# Substitutions in an antibody Fv against a mycobacterial AMP-binding enzyme

Target, an AMP-binding enzyme from Mycobacteriaceae: EQVKIRGYRIELGEIRSALAGLDGIEQAAVIAREDSPGDKRLVGYVTESVTGAADPADIRARLGQRLPAYMVPAAVVVLDALPLTVNGKLNVRALPAPEYIEREKYCAP

Starting Fv, with its heavy (HC) and light (LC) chains each numbered sequentially: VH: QVQLVQSGAEVRKPGASVKVSCKASGDGFIYYAYSWVRQAPGQGLEWMGSIFPYLGRIAYAQKFQGRVTITADESTSTAYMELSSLRSEDTAIYYCARGGLLRKFLASWGKGTLVTVSS VL: DIQMTQSPSTLSASIGDRVTITCRASEGIYKALAWYQQKPGKAPKLLIYKASTLQSGAPSRFSGSGSGTDFTLTISSLQPDDFATYYCQQFFSDRSTFGGGTKLEIK

Folding the sequences together gives this model.
């Protein structure tokens, strides 16, 4: 599946496969979200092979070693399960909105 | 902003059973884990068990294994906890708590249901 | 089952103090730990999950740290609203367990 973000045509399946290939990841999904109007972002959702062991920042860093910067998700959310429909398709409406880690709003002046 | 609405207070005699309900507002009932946590007067929190309907997973604390039954009814968005063979030590507030969406830490809590076990 | 040991059981502190509460797991749980705050007569409230992630709406003076078996909840500058009982909970195992709680009282 392809999406268009800031002029790039992005294959979500390529990102999902790279995520799933990382040590400690059991399952992975990737979607484009528009949580602010006009601001499409890639978000990865992963399940852990070992509960409590995954670190979203580490996952993004390792993914950046394998993919071009524009393909690295803006956020990675760790879930206990991926929500699938009865047909085995990802239930996108059931996915939680992420907190985008790169956007620090709590800088104390 | 989910609300977890629990059934009202119960009084039971030793040896009886009690069934407490927990109705969840909002969509996506099966994608949350529902846990039961009790608190005896002046005591700490005690995890009793949980159900995660989407995963078909049910777990009980070792202490309650064999006495507690936790169920969920998607059609009514309601989780239930039944505790059998009641003793005076089971007098407590019984909380229903819901995980975050597809996550098991207890993000939302009901107000609790007082269960009193007395002769 | 995994035992969670909290210390201290009771802590007296003054407004403005830095407060540290600890929680120890009987075996390694990575970061599968949450912290809850409970005020008298009220249901518990989630403060921190995955050992260090602050729940949306929780005050920034709360922080969590630790991995494996040793975990810490820190309040950087104690406020009147913070006098409560605090519980840790492991969710590493399907059979979750709570710590015994730490009651934080006004000195």
């Amino acid at each position: 599946e392809q999406v268009k973000i800031r002029g790039y045509r992005i294959e979500l399946g390529e990102i999902r496969s790279a995520l799933a290939g990382l040590d400690g990841i059991e399952q992975a999904a990737v979607i484009a979200r528009e949580d602010s109007p006009g601001d499409k972002r890639l978000v990865g959702y992963v399940t852990e092979s070992v509960t409590g062991a995954a670190d979203p920042a580490d996952i993004r860093a390792r993914l950046g070693q394998r993919l071009p910067a524009y393909m690295v998700p803006a956020a990675v959310v760790v879930l206990d399960a991926l929500p699938l429909t009865v047909n085995g398709k990802l239930n996108v409406r059931a996915l939680p909105a992420p907190e985008y880690i790169e956007r620090e709003k709590y800088c104390a002046p | 902003q989910v609300q977890l609405v629990q059934s009202g207070a119960e009084v039971r005699k030793p040896g009886a059973s009690v069934k407490v309900s927990c109705k969840a507002s909002g969509d996506g009932f099966i994608y949350y884990a529902y846990s039961w946590v009790r608190q005896a007067p002046g005591q700490g929190l005690e995890w009793m068990g949980s159900i995660f309907p989407y995963l078909g997973r049910i777990a009980y604390a070792q202490k309650f294994q064999g006495r507690v039954t936790i169920t969920a009814d998607e059609s009514t968005s309601t989780a239930y906890m039944e505790l059998s063979s009641l003793r005076s030590e089971d007098t407590a507030i019984y909380y229903c708590a819901r995980g975050g969406l597809l996550r098991k830490f207890l993000a939302s809590w009901g107000k609790g249901t007082l269960v009193t076990v007395s002769s | 089952d995994i035992q969670m040991t909290q210390s201290p059981s009771t802590l007296s502190a003054s407004i403005g103090d830095r407060v540290t509460i600890t929680c120890r797991a009987s075996e390694g749980i990575y970061k599968a730990l949450a912290w809850y705050q409970q005020k008298p007569g009220k249901a518990p409230k989630l403060l921190i999950y995955k050992a260090s992630t602050l729940q949306s709406g929780a005050p920034s003076r709360f922080s969590g740290s630790g991995s494996g078996t040793d975990f810490t909840l820190t309040i950087s500058s104690l406020q009147p609203d913070d006098f409560a009982t605090y519980y840790c909970q492991q969710f590493f195992s399907d059979r979750s367990t709570f710590g015994g709680g730490t009651k934080l009282e006004i000195k």

All structures and binding changes here were predicted by computation, not observed in experiments.

1. LC F92L shortened a CDR-L3 residue whose ring rested against target T51. Relative to the starting design, which remained the reference, predicted binding deteriorated sharply. The mutant could not be placed reliably on the target, suggesting that leucine was a poor stand-in for the broad aromatic face.

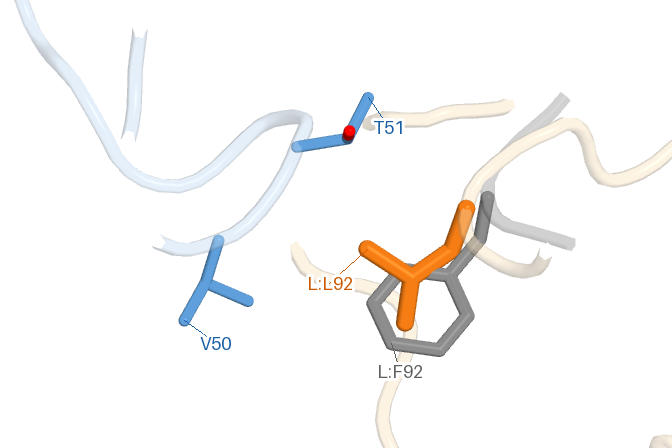
LC F92L near target V50 and T51, with the old side chain gray, the new one orange and target residues blue. Here and below, any dashes link polar atoms that lie close in one sampled model; only those that persist from model to model count as bonds in the text.

2. HC F52L/L101V changed a CDR-H2 residue that grazed target D80 and a CDR-H3 residue lying against target P96. The prediction was essentially no change in affinity, and the reference stayed. HC V101 still reached P96, HC Y31 gained a hydrogen bond to the target L84 backbone, and HC L102 traded target L79 for A81 and L82. Gains and losses may have cancelled.

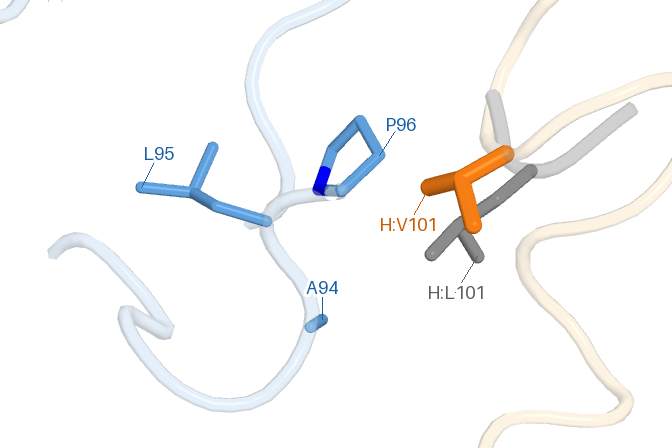
HC L101V near target A94, L95 and P96.

3. LC Y30I replaced a CDR-L1 tyrosine that covered target loop residues V50, G52 and A53. The substitution destabilized the modelled complex and was dropped. Isoleucine touched the same residues, so the contacts did not explain the loss; perhaps a flat ring fitted this loop better.

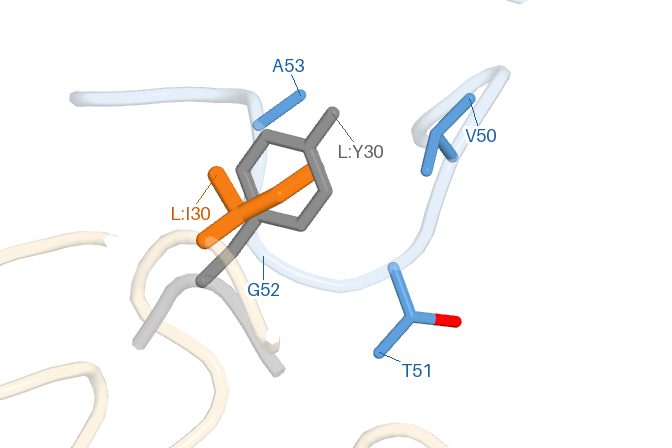
LC Y30I beside target V50 to A53.

4. LC A32Q enlarged a CDR-L1 alanine that just brushed target T51 and G52. The mutant was predicted to bind far more weakly than the reference. No dependable binding geometry emerged, possibly because there was too little room for a long polar side chain.

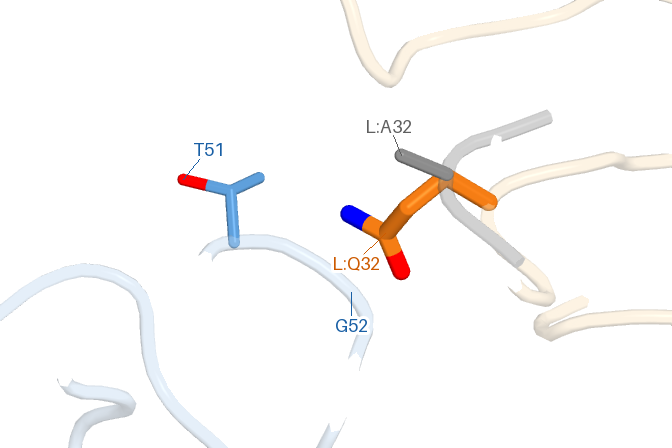
LC A32Q beside target T51 and G52.

5. HC K104R altered a CDR-H3 lysine that leaned on target D80 and hydrogen-bonded to it through its own backbone. Predicted binding improved, and this mutant became the reference. Arginine kept the backbone bond and added a salt bridge to D80, probably because its guanidinium group met the carboxylate at a better reach and angle.

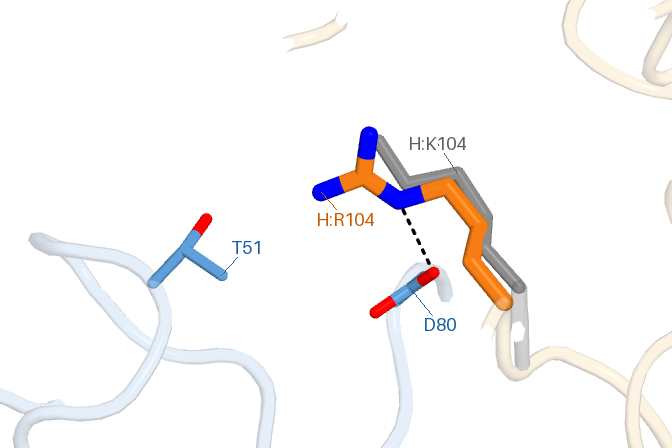
HC K104R with target T51 and D80.

6. HC L102S/R103H changed adjacent CDR-H3 residues that both touched target L79; the leucine also met target P83 and shared a backbone hydrogen bond with D80. The predicted outcome was a large loss of affinity, and the pair was discarded. The Fv had no well-defined placement. Losing nonpolar packing was a plausible cause, though the substitutions were not separated.

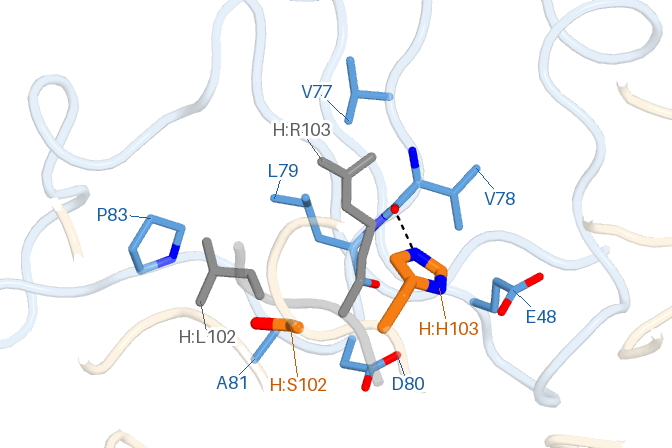
HC L102S/R103H near target L79, D80 and P83.

7. HC Y31I/L101I replaced the CDR-H1 tyrosine that contacted target P83 and A94 and hydrogen-bonded to N91, along with the leucine on target P96. Together they greatly destabilized the computed complex relative to the reference. No trustworthy contacts could be assigned. Removing the ring and hydroxyl was the larger chemical change, but either substitution could have contributed.

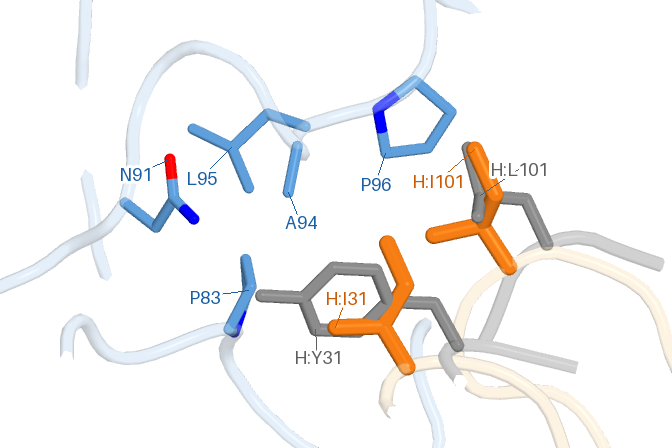
HC Y31I/L101I near target P83, N91, A94 and P96.

8. HC R103T removed the arginine lying on target L79, while LC K50G removed a CDR-L2 lysine that formed a salt bridge with target E48 and a hydrogen bond to the A54 backbone. This mutant was expected to bind much more weakly than the reference. Its position on the target was uncertain, perhaps reflecting lost charge pairing, lost packing or both.

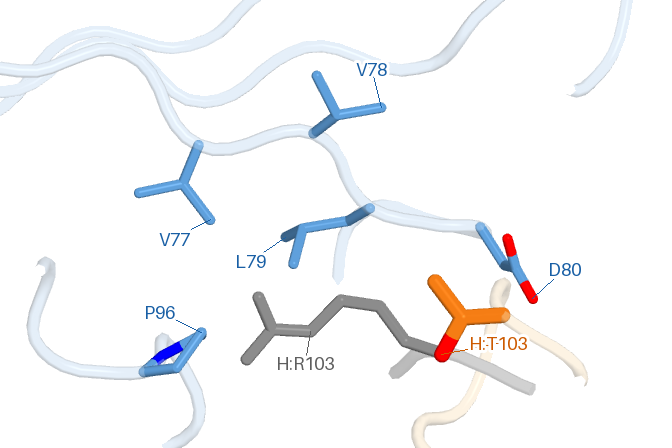
HC R103T, overlaid on the earlier design's pose, near target L79, D80 and P96.

9. HC R104I put a hydrophobic residue in place of the arginine paired with target D80. Against the reference, predicted binding deteriorated greatly. Isoleucine kept the backbone hydrogen bond and touched D80, but the salt bridge was gone. A branched hydrocarbon probably shielded the carboxylate from water while offering it no charged partner.

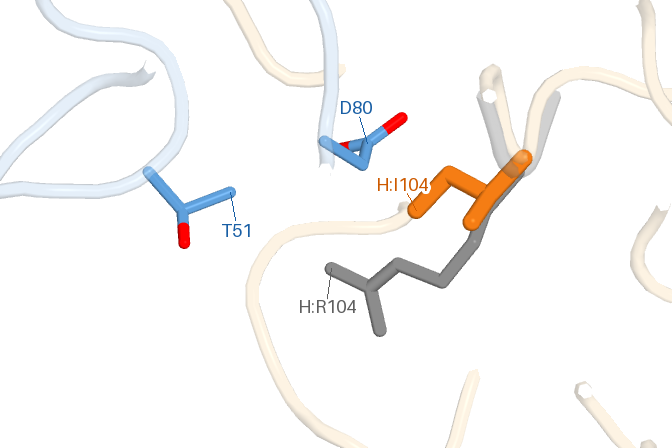
HC R104I with target T51 and D80.

10. HC L101D/R104K made the residue on target P96 acidic and restored lysine opposite target D80. A large loss of affinity was predicted, so the reference stood. No reliable arrangement of the complex was found. Since the starting design had accommodated lysine, suspicion fell on placing a charge against nonpolar proline, although this was not isolated.

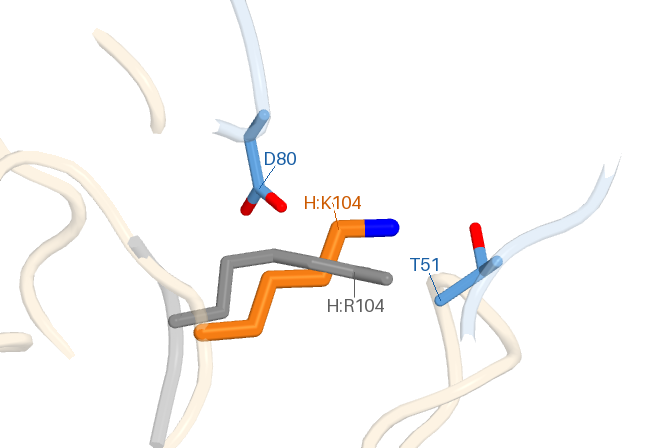
HC R104K, overlaid on the earlier design's pose, with target T51 and D80.

11. HC L55I moved the branch point of a CDR-H2 side chain touching target A81. It left the modelled complex about as stable as the reference and was not adopted. Isoleucine maintained the contact, suggesting that this small nonpolar patch accepted either shape.

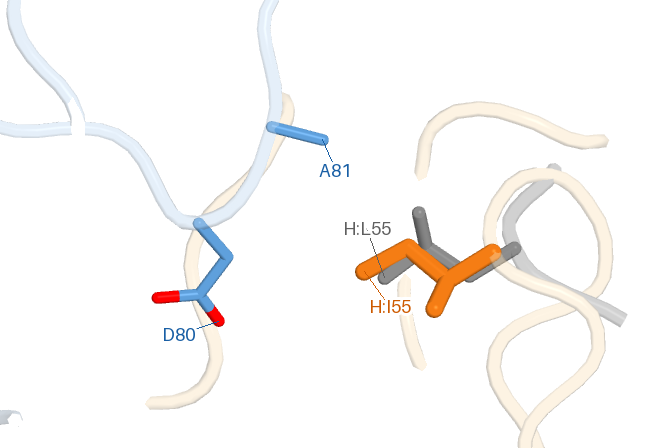
HC L55I beside target D80 and A81.

12. HC F52L, now made alone, removed the ring that skimmed target D80. The mutant was predicted to bind more weakly than the reference. Leucine made no lasting target contact, and HC R104 lost its backbone hydrogen bond to D80. The ring may have supported that interaction indirectly; the neutral result of mutant 2 came in a different setting, with HC V101 and K104.

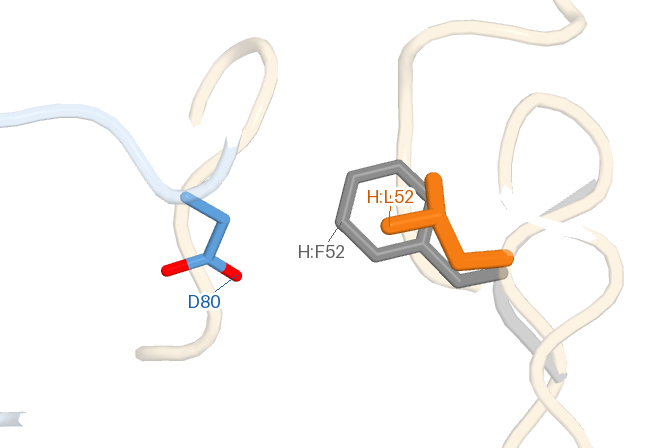
HC F52L near target D80.

13. HC L101V/L102F shrank the leucine on target P96 and enlarged the one on target L79 and P83. Computed binding fell far below that of the reference. Both positions kept their contacts and phenylalanine added target A81, but hydrogen bonds from HC Y54 to the target L82 backbone and from the HC R104 backbone to target D80 disappeared. The reshaped loop may have displaced its polar neighbours.

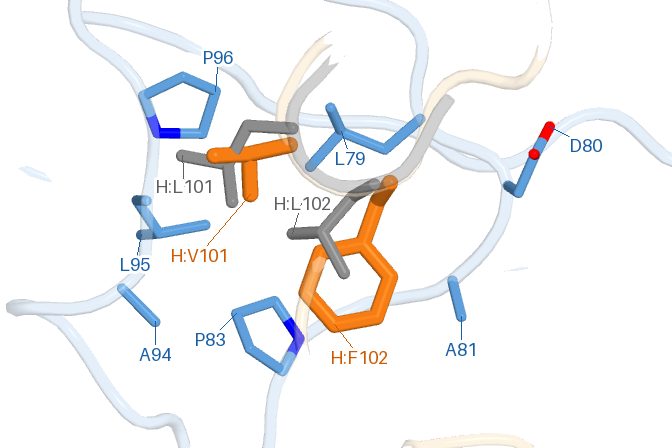
HC L101V/L102F near target L79, A81, P83 and P96.

14. HC F52N exchanged the ring at the fringe of target D80 for a small amide. The prediction was a loss of affinity, and phenylalanine was retained. Asparagine found no stable target partner, and HC L55 lost touch with target A81. As with leucine, the ring's absence seemed to unsettle nearby contacts.

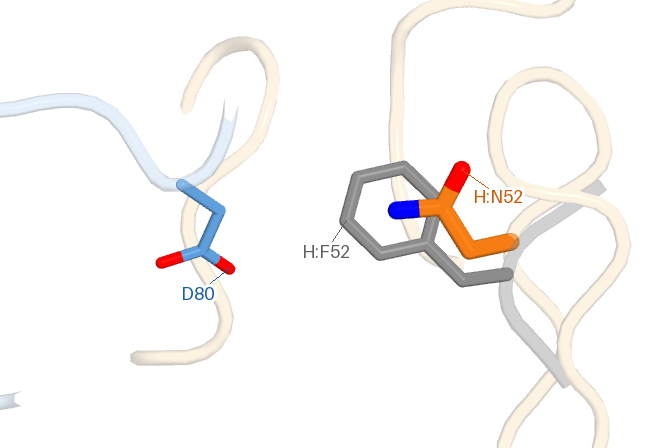
HC F52N near target D80.

15. HC G28F added a side chain at a CDR-H1 glycine that had no consistent target contact. It strongly stabilized the predicted complex, and the mutant became the reference. Phenylalanine lay against target helix residues R93 and A94, and HC L101 now reached A94 too. The gain probably came from burying additional surface at the edge of the interface.

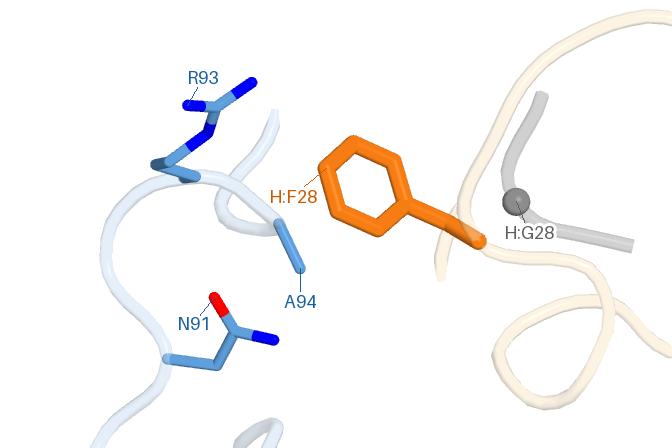
HC G28F beside target N91, R93 and A94.

16. HC F28L trimmed the new ring on target R93 and A94, while LC S56G removed a CDR-L2 side chain that lightly touched target E99. The mutant was predicted to bind more strongly, and both substitutions entered the reference. Leucine kept the helix contacts, and glycine still only grazed E99. HC D27 gained a salt bridge with target R93, and HC L102 reached target A81. A smaller side chain may have let the charges meet, but neither substitution could be credited alone.

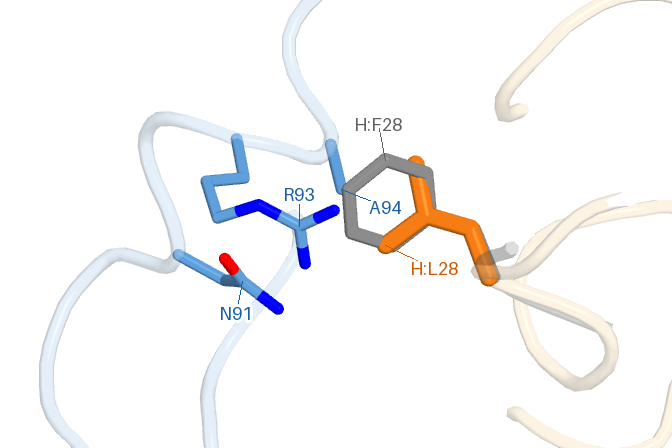
HC F28L beside target N91, R93 and A94.

17. HC R103S shortened an arginine that by now rested on target L79 and P96. Predicted binding remained about the same, and the reference was kept. Serine made only glancing contact with target D80, and LC K50 lost its hydrogen bond to the target A54 backbone. Those lost interactions apparently mattered little in this background.

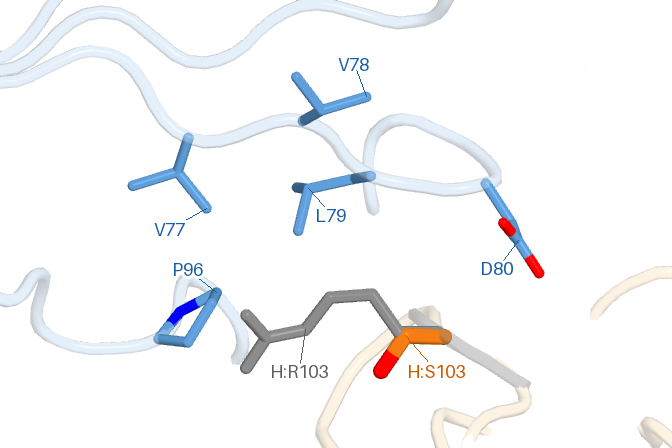
HC R103S near target L79, D80 and P96.

18. HC Y31H replaced a tyrosine that nestled against target P83, N91 and A94 and hydrogen-bonded to N91 and the L84 backbone. The predicted outcome was a large loss of affinity against the reference. Histidine retained only A94, and HC L102 lost target A81, although HC R104 regained its backbone bond to target D80. The shorter side chain probably could not span the site.

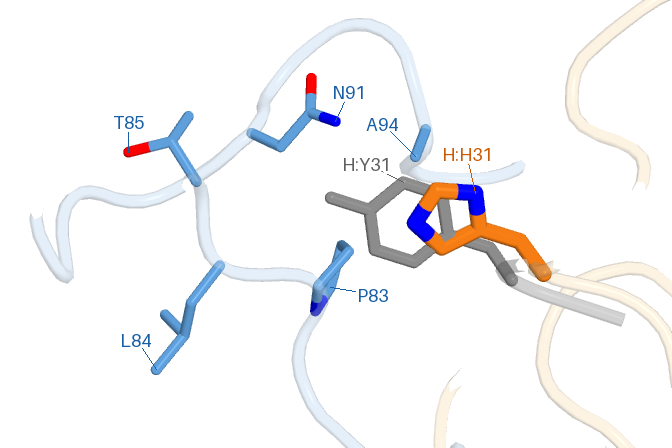
HC Y31H near target P83, L84, N91 and A94.

The best design was mutant 16, predicted to bind far better than the start and carrying HC G28L/K104R and LC S56G: VH: QVQLVQSGAEVRKPGASVKVSCKASGDLFIYYAYSWVRQAPGQGLEWMGSIFPYLGRIAYAQKFQGRVTITADESTSTAYMELSSLRSEDTAIYYCARGGLLRRFLASWGKGTLVTVSS VL: DIQMTQSPSTLSASIGDRVTITCRASEGIYKALAWYQQKPGKAPKLLIYKASTLQGGAPSRFSGSGSGTDFTLTISSLQPDDFATYYCQQFFSDRSTFGGGTKLEIK

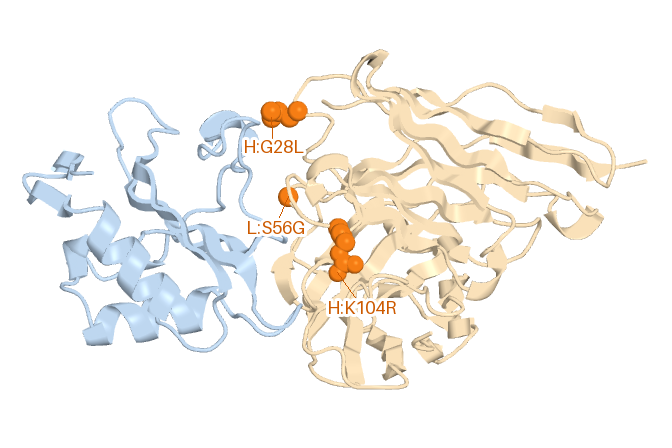
The final complex, with the target pale blue, the binder pale orange and side chains that differ from the start as orange spheres.

Overall, the predictions favored arginine at HC 104 to pair with target D80, and a hydrophobic side chain at HC 28 against target R93 and A94, with HC D27 nearby to meet the charge. They favored tyrosine at HC 31 for combined packing and hydrogen bonding, and aliphatic residues at HC 101 and 102 over target P96, L79 and P83. HC Y54, never varied, bonded to the target L82 and L84 backbone. Around target E48 to A54, the preferred set was aromatic LC Y30 and F92, a small LC A32 and, less certainly, a positive LC K50.

The predictions argued against replacing those aromatic residues or HC F52, and against a hydrophobic residue at HC 104. Paired substitutions also suggested avoiding polar residues at HC 101 and 102, or extra bulk at HC 102. Isoleucine at HC 55 and serine at HC 103 were tolerated, with no predicted gain.